# Reshaping a minibinder against a Pontibacterium YacL family protein

The target is a YacL family protein from Pontibacterium.

Target sequence: MEYEFSQDFTGPEARFSMGHEALGYWLTQEVGDRADKIASLFKALNDLTQGTAWDFVLDGFEYDLLLSRNDATVKAHSLNAGDEADLEEDMDFYDAESSARCGLEDFASLLKDWAEFVGYAG

Starting minibinder: SALAERERVTRRELEEALRRIEEYIRRRGSIEAFEEVLMRTRLRYIRREDGSARLVLVVPPDAPEEEVEAFRVIFRKPPENLRELRRLLERLRQ

The two are predicted to dock like this:
């Protein structure tokens, strides 16, 4: 999984290549440099790794994060709308830009890199 | 402690960088010229699939050296450093 972080005067941004764009949007918009969010994500990763939890869900404004012991998934709230009956023709469109999945180890490495980049002290 | 020592050194460096920026802006008389360079400056972190990574400060090719040196300090620890820079710029506009 390849990614870039950028920090200009207006704030930090994460961008991902091929198939993981929603992770960048979620990380930028829902996590940012907020220490409480970053700390709770590290705690969730620790609980999953030590076997004291099976999953973790973080509800966001635009995106939800779902962690299991095997993977991390980000999904836009538009995928949670009541259009599931009509999604048959547009499903690939929503999946391509509104969701992303990676292994839990890749997500942990990503979070570590992001935390260091935005100056998380925690 | 190591954390306390890092903060003290970083704090001194930040204060010096902000002082240099203030002096530079007063000498040139144009906060807008400074901001034009600032808005084109960004820190980039690039991670490849092989685990290699690079951290690069990207500045405009015409950026004055005094600004570049200050930006190397400012962009080491966002968002706190950028918040302090923003406060300085607001003060200088008054």
């Amino acid at each position: 999984m390849e990614y870039e972080f950028s920090q200009d005067f207006t704030g930090p941004e994460a961008r991902f290549s091929m198939g993981h764009e929603a992770l960048g949007y979620w990380l930028t918009q829902e996590v940012g440099d907020r220490a409480d969010k970053i700390a709770s994500l590290f705690k969730a990763l620790n609980d999953l790794t030590q076997g004291t939890a099976w999953d973790f869900v973080l509800d966001g404004f635009e995106y939800d994060l779902l962690l299991s012991r095997n993977d991390a998934t980000v999904k836009a709230h538009s995928l949670n709308a009541g259009d599931e009956a009509d999604l048959e023709e547009d499903m690939d469109f929503y999946d391509a830009e509104s969701s992303a999945r990676c292994g839990l180890e890749d997500f942990a490495s990503l979070l570590k890199d992001w935390a260091e980049f935005v100056g998380y002290a925690g | 402690s190591a954390l306390a020592e890092r903060e003290r050194v970083t704090r001194r460096e930040l204060e010096e960088a902000l002082r240099r920026i203030e002096e530079y802006i007063r000498r040139r008389g144009s906060i807008e010229a400074f901001e034009e360079v600032l808005m084109r400056t960004r820190l980039r972190y690039i991670r490849r699939e092989d685990g290699s990574a690079r951290l690069v400060l990207v500045v405009p090719p015409d950026a004055p050296e005094e600004e570049v040196e200050a930006f190397r300090v400012i962009f080491r620890k966002p968002p706190e450093n950028l918040r302090e820079l923003r406060r300085l710029l607001e003060r200088l506009r008054q």

Every structure here is predicted, and every binding outcome is computed from those models rather than measured.

## What comes of changing leucine 43 to phenylalanine, arginine 44 to lysine and arginine 47 to phenylalanine?

Predicted binding is sharply reduced, and the variant cannot be placed reliably on the target. In the starting design, binder residues 43 to 47 pair with a target strand through backbone hydrogen bonds, while Arg44 and Arg47 form salt bridges with the target's Glu4 and Asp113. Removing the charge at 47 may hurt, though any of the changes could be responsible. The start remains the baseline.

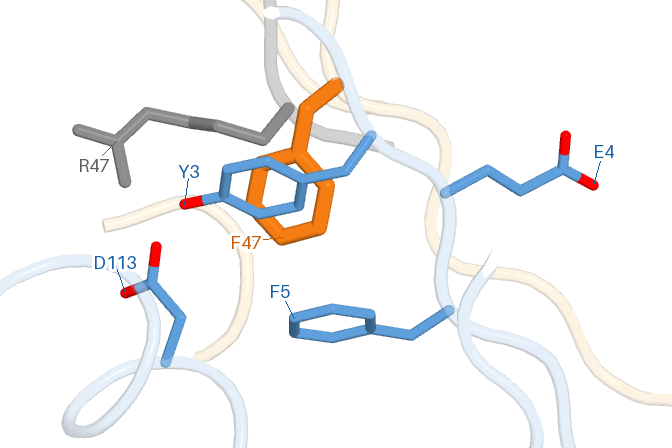
Arginine 47 to phenylalanine near target Tyr3 and Asp113, with the old side chain gray, the new one orange and target residues blue. Only one of the repeated predictions is pictured each time, with dashes for its possible hydrogen bonds; the description keeps to bonds found in a majority of the models.

## How about leucine 43 to tyrosine, arginine 48 to glutamine, phenylalanine 75 to leucine and proline 78 to isoleucine?

This variant comes out behind in the prediction. Tyr43 keeps the backbone bond to the target's Gln7 but loses leucine's contact with target Phe117, perhaps because a larger, more polar ring fits poorly there. The new residues at 75 and 78 keep their partners, and 48 stays peripheral. Binder Leu82 also loses touch with Gln7.

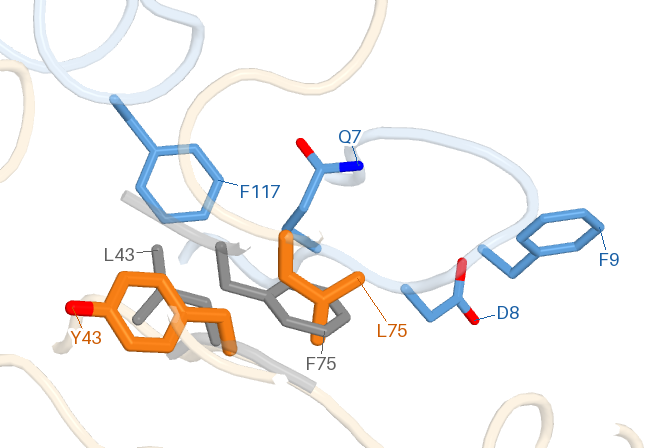
Leucine 43 to tyrosine and phenylalanine 75 to leucine, with target Gln7, Asp8, Phe9 and Phe117.

## What does arginine 8 to phenylalanine do alone?

Computed binding goes down steeply, leaving no trustworthy model of the complex. Arg8 sits in a binder loop with no lasting hold on the target, so the contacts do not explain the drop.

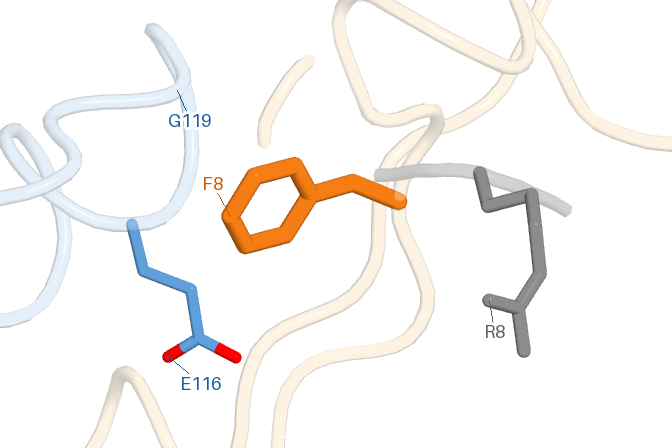
Arginine 8 to phenylalanine, overlaid on the earlier design's pose near target Glu116 and Gly119.

## How do leucine 38 to arginine, phenylalanine 75 to methionine and leucine 85 to isoleucine fare?

They come out far behind in the prediction, with the binder's placement uncertain. In the baseline, Leu38 and Leu85 reach from separate helices to the target's Phe9, and Phe75 rests against target Asp8. A charged arginine plausibly disrupts the oily pocket around Phe9, but its effect is not isolated.

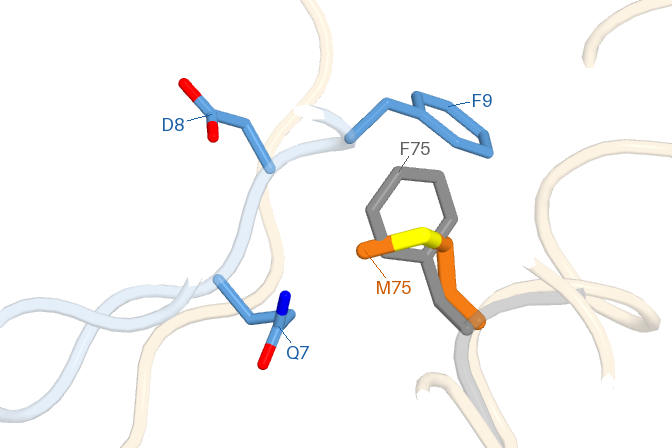
Phenylalanine 75 to methionine beside target Gln7, Asp8 and Phe9.

## What follows from arginine 47 to lysine, arginine 54 to glutamate, valine 58 to leucine and proline 78 to arginine?

Predicted binding is improved, and this becomes the baseline. Lys47 is still long and positive, and preserves both the contacts with target Tyr3 and the salt bridge to target Asp113. Positions 54 and 58 make no steady contact, and 78 lets go of the target's Gln7.

Elsewhere, binder Arg44 and Pro79 settle against target Glu4 and Val118, while binder Leu82 leaves target Phe9. No single change can take the credit.

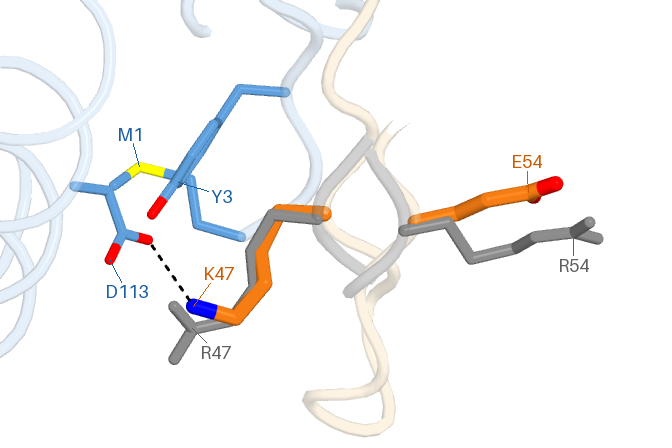
Arginine 47 to lysine and arginine 54 to glutamate, with target Met1, Tyr3 and Asp113.

## What about valine 56 to glutamate and proline 64 to leucine?

Computed binding goes up, and both changes carry forward. Neither the strand position 56 nor the loop position 64 engages the target, before or after, and binder Arg44 even loses its salt bridge to target Glu4. The contacts leave this gain unexplained.

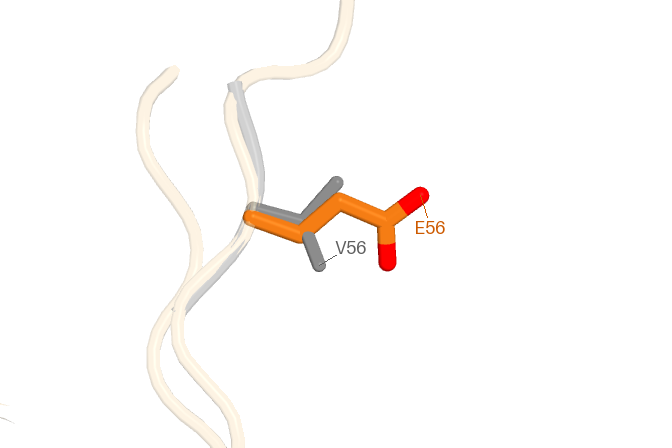
Valine 56 to glutamate, with no target residue close enough to draw.

## Where do arginine 8 to phenylalanine, glutamate 36 to alanine and alanine 70 to leucine lead?

Predicted binding is essentially unchanged, so the baseline stays. None of these positions touches the target consistently in either design. Phe8 was very costly alone in the starting design, which suggests that its effect depends on the surrounding sequence.

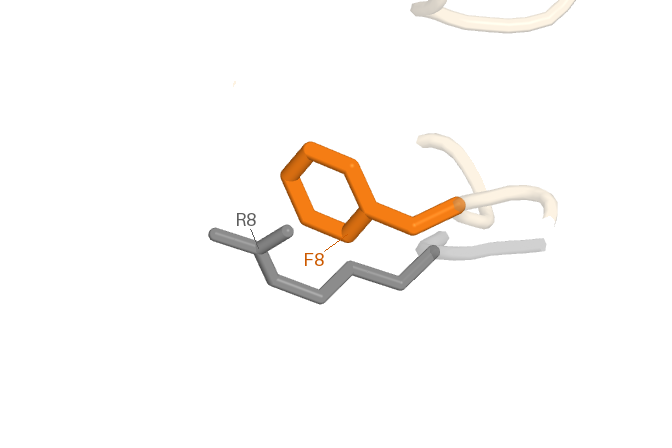
Arginine 8 to phenylalanine, with no target residue in drawing range.

## What happens with methionine 39 to tyrosine, arginine 78 to valine and arginine 86 to valine?

Computed binding goes down. Arg86 lies against the target's Phe9 and hydrogen-bonds to its backbone, and the short, nonpolar valine does neither. Tyr39 still meets Phe9, but binder Leu38 and Leu85 no longer do. A loosened pocket probably outweighs the new contact between Val78 and target Gln7.

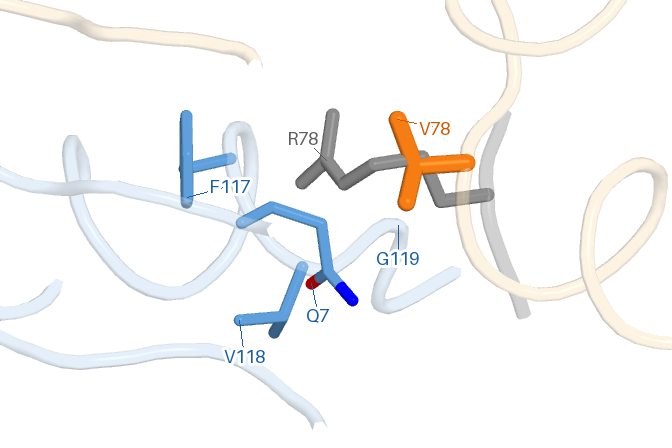
Arginine 78 to valine among target Gln7, Phe117, Val118 and Gly119.

## How do valine 9 to leucine and leucine 82 to methionine compare with the baseline?

The pair comes out behind in the prediction. Binder position 9 stays off the interface, and Met82 touches the target's Gln7 and Phe9, as leucine does in the current baseline. The contacts offer no clear reason for the loss.

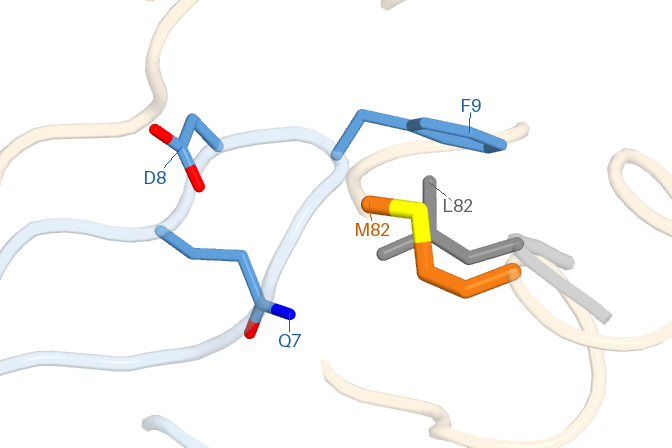
Leucine 82 to methionine next to target Gln7, Asp8 and Phe9.

## What do arginine 8 to phenylalanine, lysine 77 to methionine and leucine 82 to methionine do together?

This combination comes out ahead in the prediction and becomes the baseline. Phe8 now lies against the target's Gly119, where the lack of a side chain can let a flat ring approach the backbone. Binder Arg78 gains a hydrogen bond to that same backbone. Met82 keeps target Phe9 but leaves Gln7, and Met77 makes no steady contact.

The added hold around Gly119 may explain the gain. Still, Phe8 and Met82 have each appeared in variants that fell behind, so neither is a dependable improvement by itself.

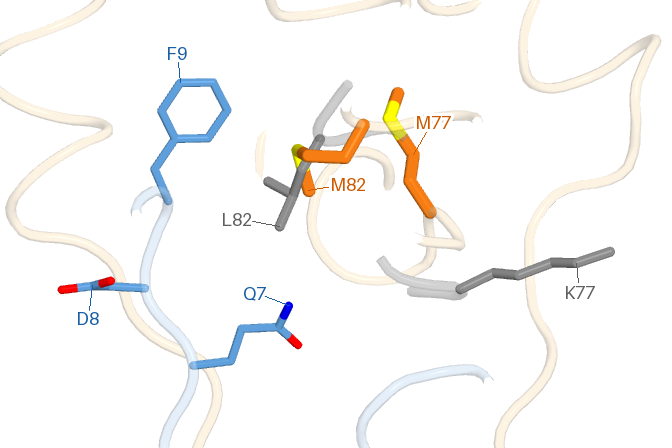
Leucine 82 to methionine and lysine 77 to methionine, with target Gln7, Asp8 and Phe9.

## How about arginine 44 to histidine, tyrosine 45 to glutamate and arginine 78 to leucine?

Predicted binding is greatly reduced. Tyr45 rests against the target's Phe5, Asp113 and Phe117 and hydrogen-bonds to Asp113. Glutamate keeps the strand pairing but loses Asp113, whose like charge probably repels it. Leu78 cannot replace arginine's bond to target Gly119, and binder Leu3 and Arg6 lose contacts with the target's helix. New links from His44 to target Glu4 and from binder Arg42 to target Glu13 evidently do not compensate.

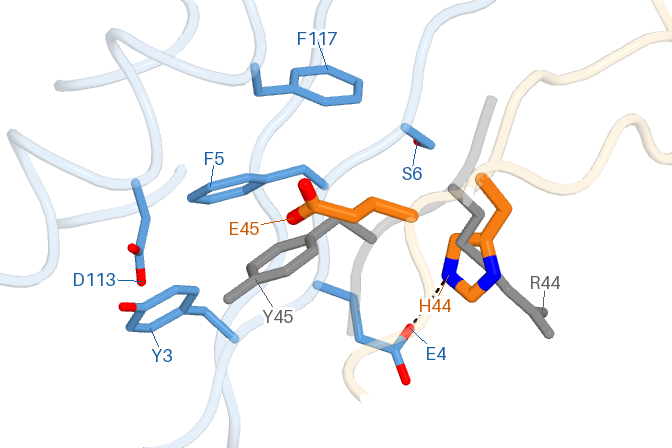
Tyrosine 45 to glutamate and arginine 44 to histidine, facing target Glu4, Phe5, Asp113 and Phe117.

## What comes of methionine 39 to tyrosine, lysine 47 to glutamate and leucine 89 to lysine?

The variant falls far behind in the prediction. Glu47 puts a negative charge beside the target's Asp113, where lysine forms a salt bridge. Lys89 only grazes target Phe9, binder Arg86 loses its hold on that residue, and Tyr39 lacks methionine's contact with target Thr10. Both repulsion and a weakened pocket are plausible causes.

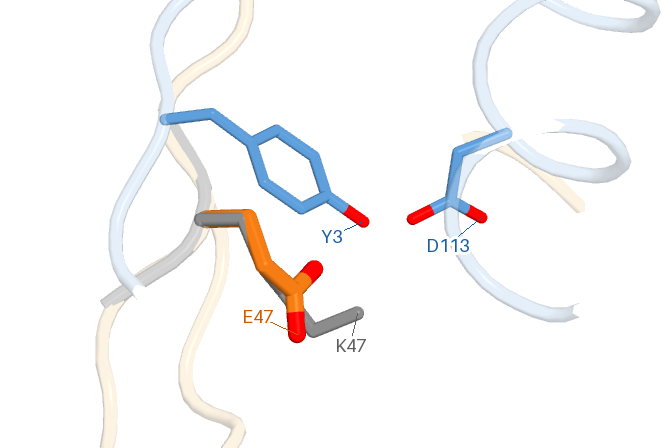
Lysine 47 to glutamate beside target Tyr3 and Asp113.

## What is the effect of arginine 42 to aspartate?

Computed binding goes down sharply. Arg42, on the pairing strand, lies along the target's Asp8. Aspartate trades that contact for a hydrogen bond to the backbone of target Gln7, while binder Arg6 and Pro79 lose their links to target Glu116 and Gly119. A long, positive side chain seems to suit this acidic neighborhood much better than a short, negative one.

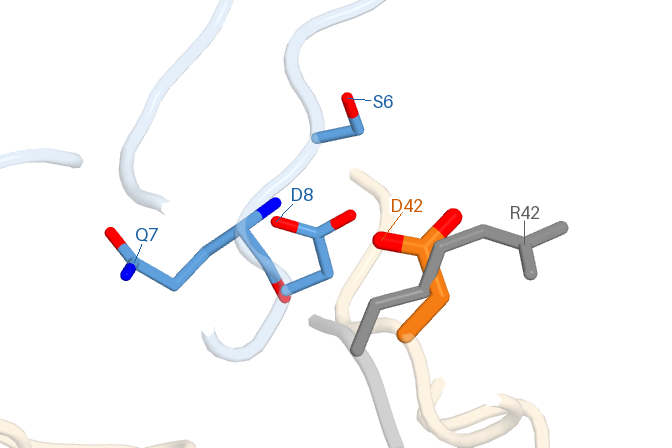
Arginine 42 to aspartate near target Ser6, Gln7 and Asp8.

## How do phenylalanine 8 to asparagine, arginine 78 to tryptophan and proline 79 to valine fare?

Predicted binding is much reduced. All the original residues meet the target's Gly119. Asn8 loses contact, Trp78 touches the glycine without hydrogen-bonding to it, and Val79 keeps only target Asp33. This supports a role for the Gly119 patch, although binder Leu55 and Leu85 also lose target Phe117 and Phe9.

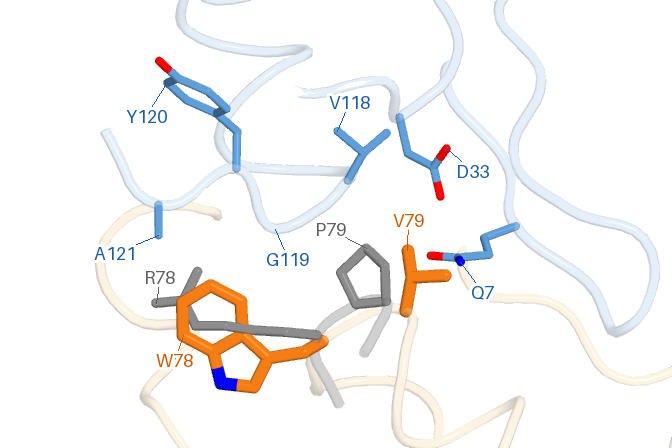
Arginine 78 to tryptophan and proline 79 to valine, around target Asp33, Val118 and Gly119.

## What happens with leucine 3 to serine, arginine 44 to alanine and leucine 55 to asparagine?

Computed binding goes down by a wide margin. Leu3 covers the target's Asp113, Glu116 and Phe117, and Leu55 also presses on Phe117. Their polar replacements lose these contacts, probably leaving the aromatic ring less sheltered. Ala44 only brushes target Glu4, and binder Arg6 loses its hydrogen bonds to the target's helix.

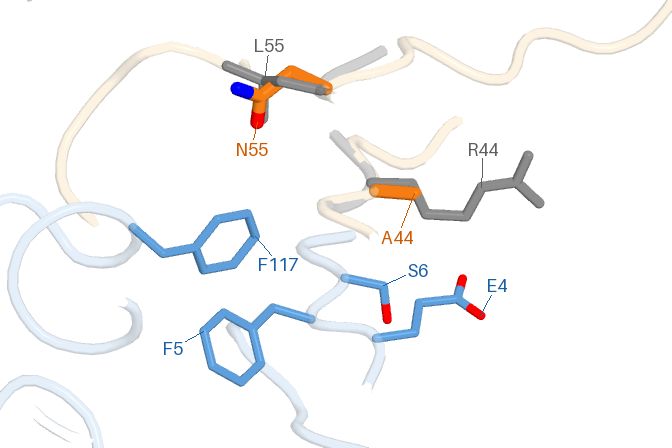
Arginine 44 to alanine and leucine 55 to asparagine, with target Glu4, Phe5, Ser6 and Phe117.

## What about methionine 39 to phenylalanine, tyrosine 45 to phenylalanine, glutamate 49 to aspartate and phenylalanine 75 to leucine?

Though chemically conservative, the set comes out far behind in the prediction. Phe45 keeps the ring contacts but lacks the hydroxyl that bonds to the target's Asp113. Phe39 loses target Thr10, Asp49 swaps packing against target Met1 for a hydrogen bond to the Glu2 backbone, and Leu75 keeps its partners. The hydroxyl is a reasonable suspect, since the Glu45 variant loses the same bond, but neither variant isolates it.

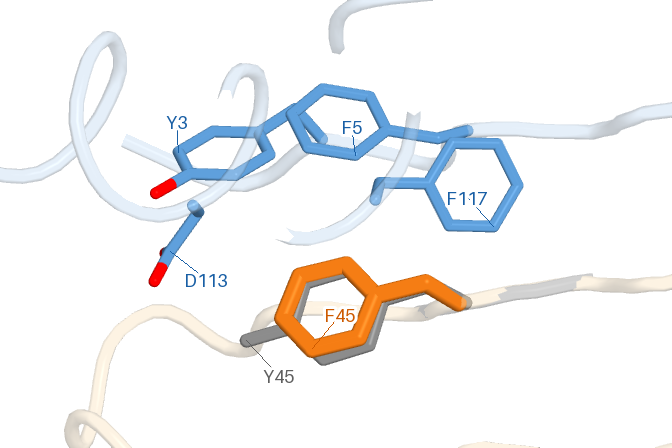
Tyrosine 45 to phenylalanine among target Tyr3, Phe5, Asp113 and Phe117.

## Where do leucine 43 to phenylalanine and proline 79 to arginine lead?

Predicted binding is strongly reduced. Phe43 retains leucine's contacts, and Arg79 gains a salt bridge to the target's Asp33. However, binder positions 8 and 79 both leave target Gly119, and binder Leu55 leaves target Phe117. The bulkier side chains may displace their neighbors, costing more than a salt bridge returns.

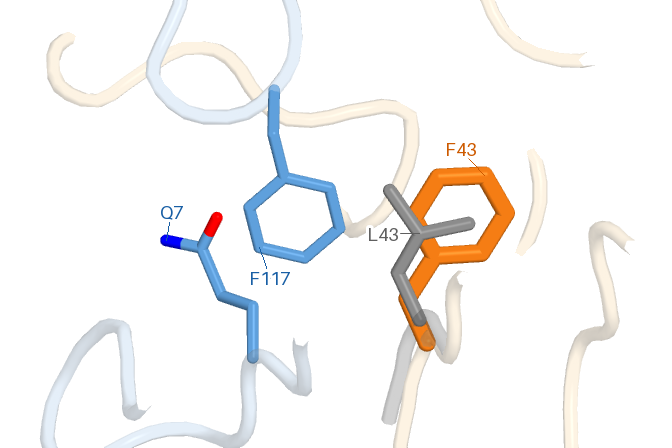
Leucine 43 to phenylalanine near target Gln7 and Phe117.

## What does arginine 6 to lysine do?

Computed binding goes down. From its loop, Arg6 hydrogen-bonds to the backbone of the target's Glu116 and Phe117, whereas lysine reaches only Phe117. Binder Pro79 also loses target Gly119. Since the charge is the same, arginine's longer reach and broad, forked tip may be what suits this helix end.

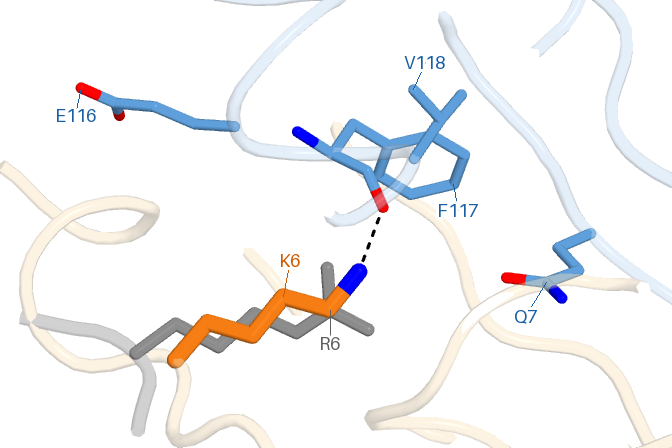
Arginine 6 to lysine beside target Glu116, Phe117 and Val118.

## What is the effect of alanine 70 to leucine?

Predicted binding is improved, and the change is kept. Neither residue at this helix position makes steady contact with the target, so the contacts do not account for the gain. Leucine might firm up the binder's own fold. Binder Arg6 loses its bond to target Glu116 here too, so that loss alone is unlikely to explain the Lys6 result.

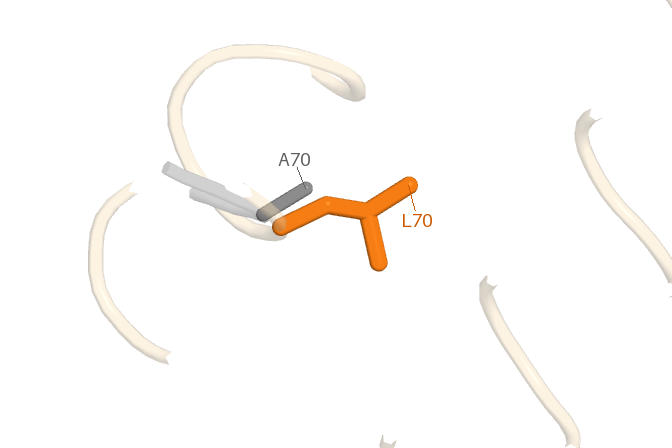
Alanine 70 to leucine, with no target residue near enough to show.

## The resulting design and what this target wants

The Leu70 variant is the best design overall, far ahead of the start in predicted binding. It also carries Phe8, Lys47, Glu54, Glu56, Leu58, Leu64, Met77, Arg78 and Met82.

Final sequence: SALAEREFVTRRELEEALRRIEEYIRRRGSIEAFEEVLMRTRLRYIKREDGSAELELLVPPDALEEEVELFRVIFRMRPENMRELRRLLERLRQ

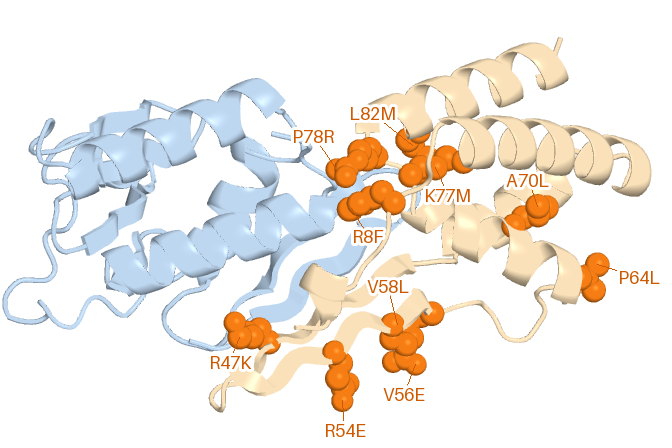
The whole final complex, with the target pale blue, the binder pale orange and side chains that differ from the start as orange spheres.

The predictions favor a binder strand whose residues 43, 45 and 47 pair with the backbone of the target's Gln7, Phe5 and Tyr3. They prefer leucine at 43, tyrosine at 45 and lysine or arginine at 47, the latter two positions engaging target Asp113. They also favor arginine at 42, beside target Asp8.

Around that strand, the models reward hydrophobic cover for the target's aromatic rings. Binder Leu38, Met39, Met82, Leu85 and Leu89 surround target Phe9, with binder Arg86 bonding to its backbone, while binder Leu3, Leu43, Tyr45 and Leu55 shelter target Phe117. Near the end of the target chain, the favored binder offers hydrogen bonds from Arg6 and Arg78 and close packing from Phe8 and Pro79.

The predictions argue against acidic residues at binder positions 42, 45 and 47, aromatic rings at 39 and 43, and polar or charged replacements for the leucines around the target's rings. Most of these lessons come from grouped changes and remain inferences. Positions off the interface, such as 70, also deserve attention, because computed binding can rise without any new contact.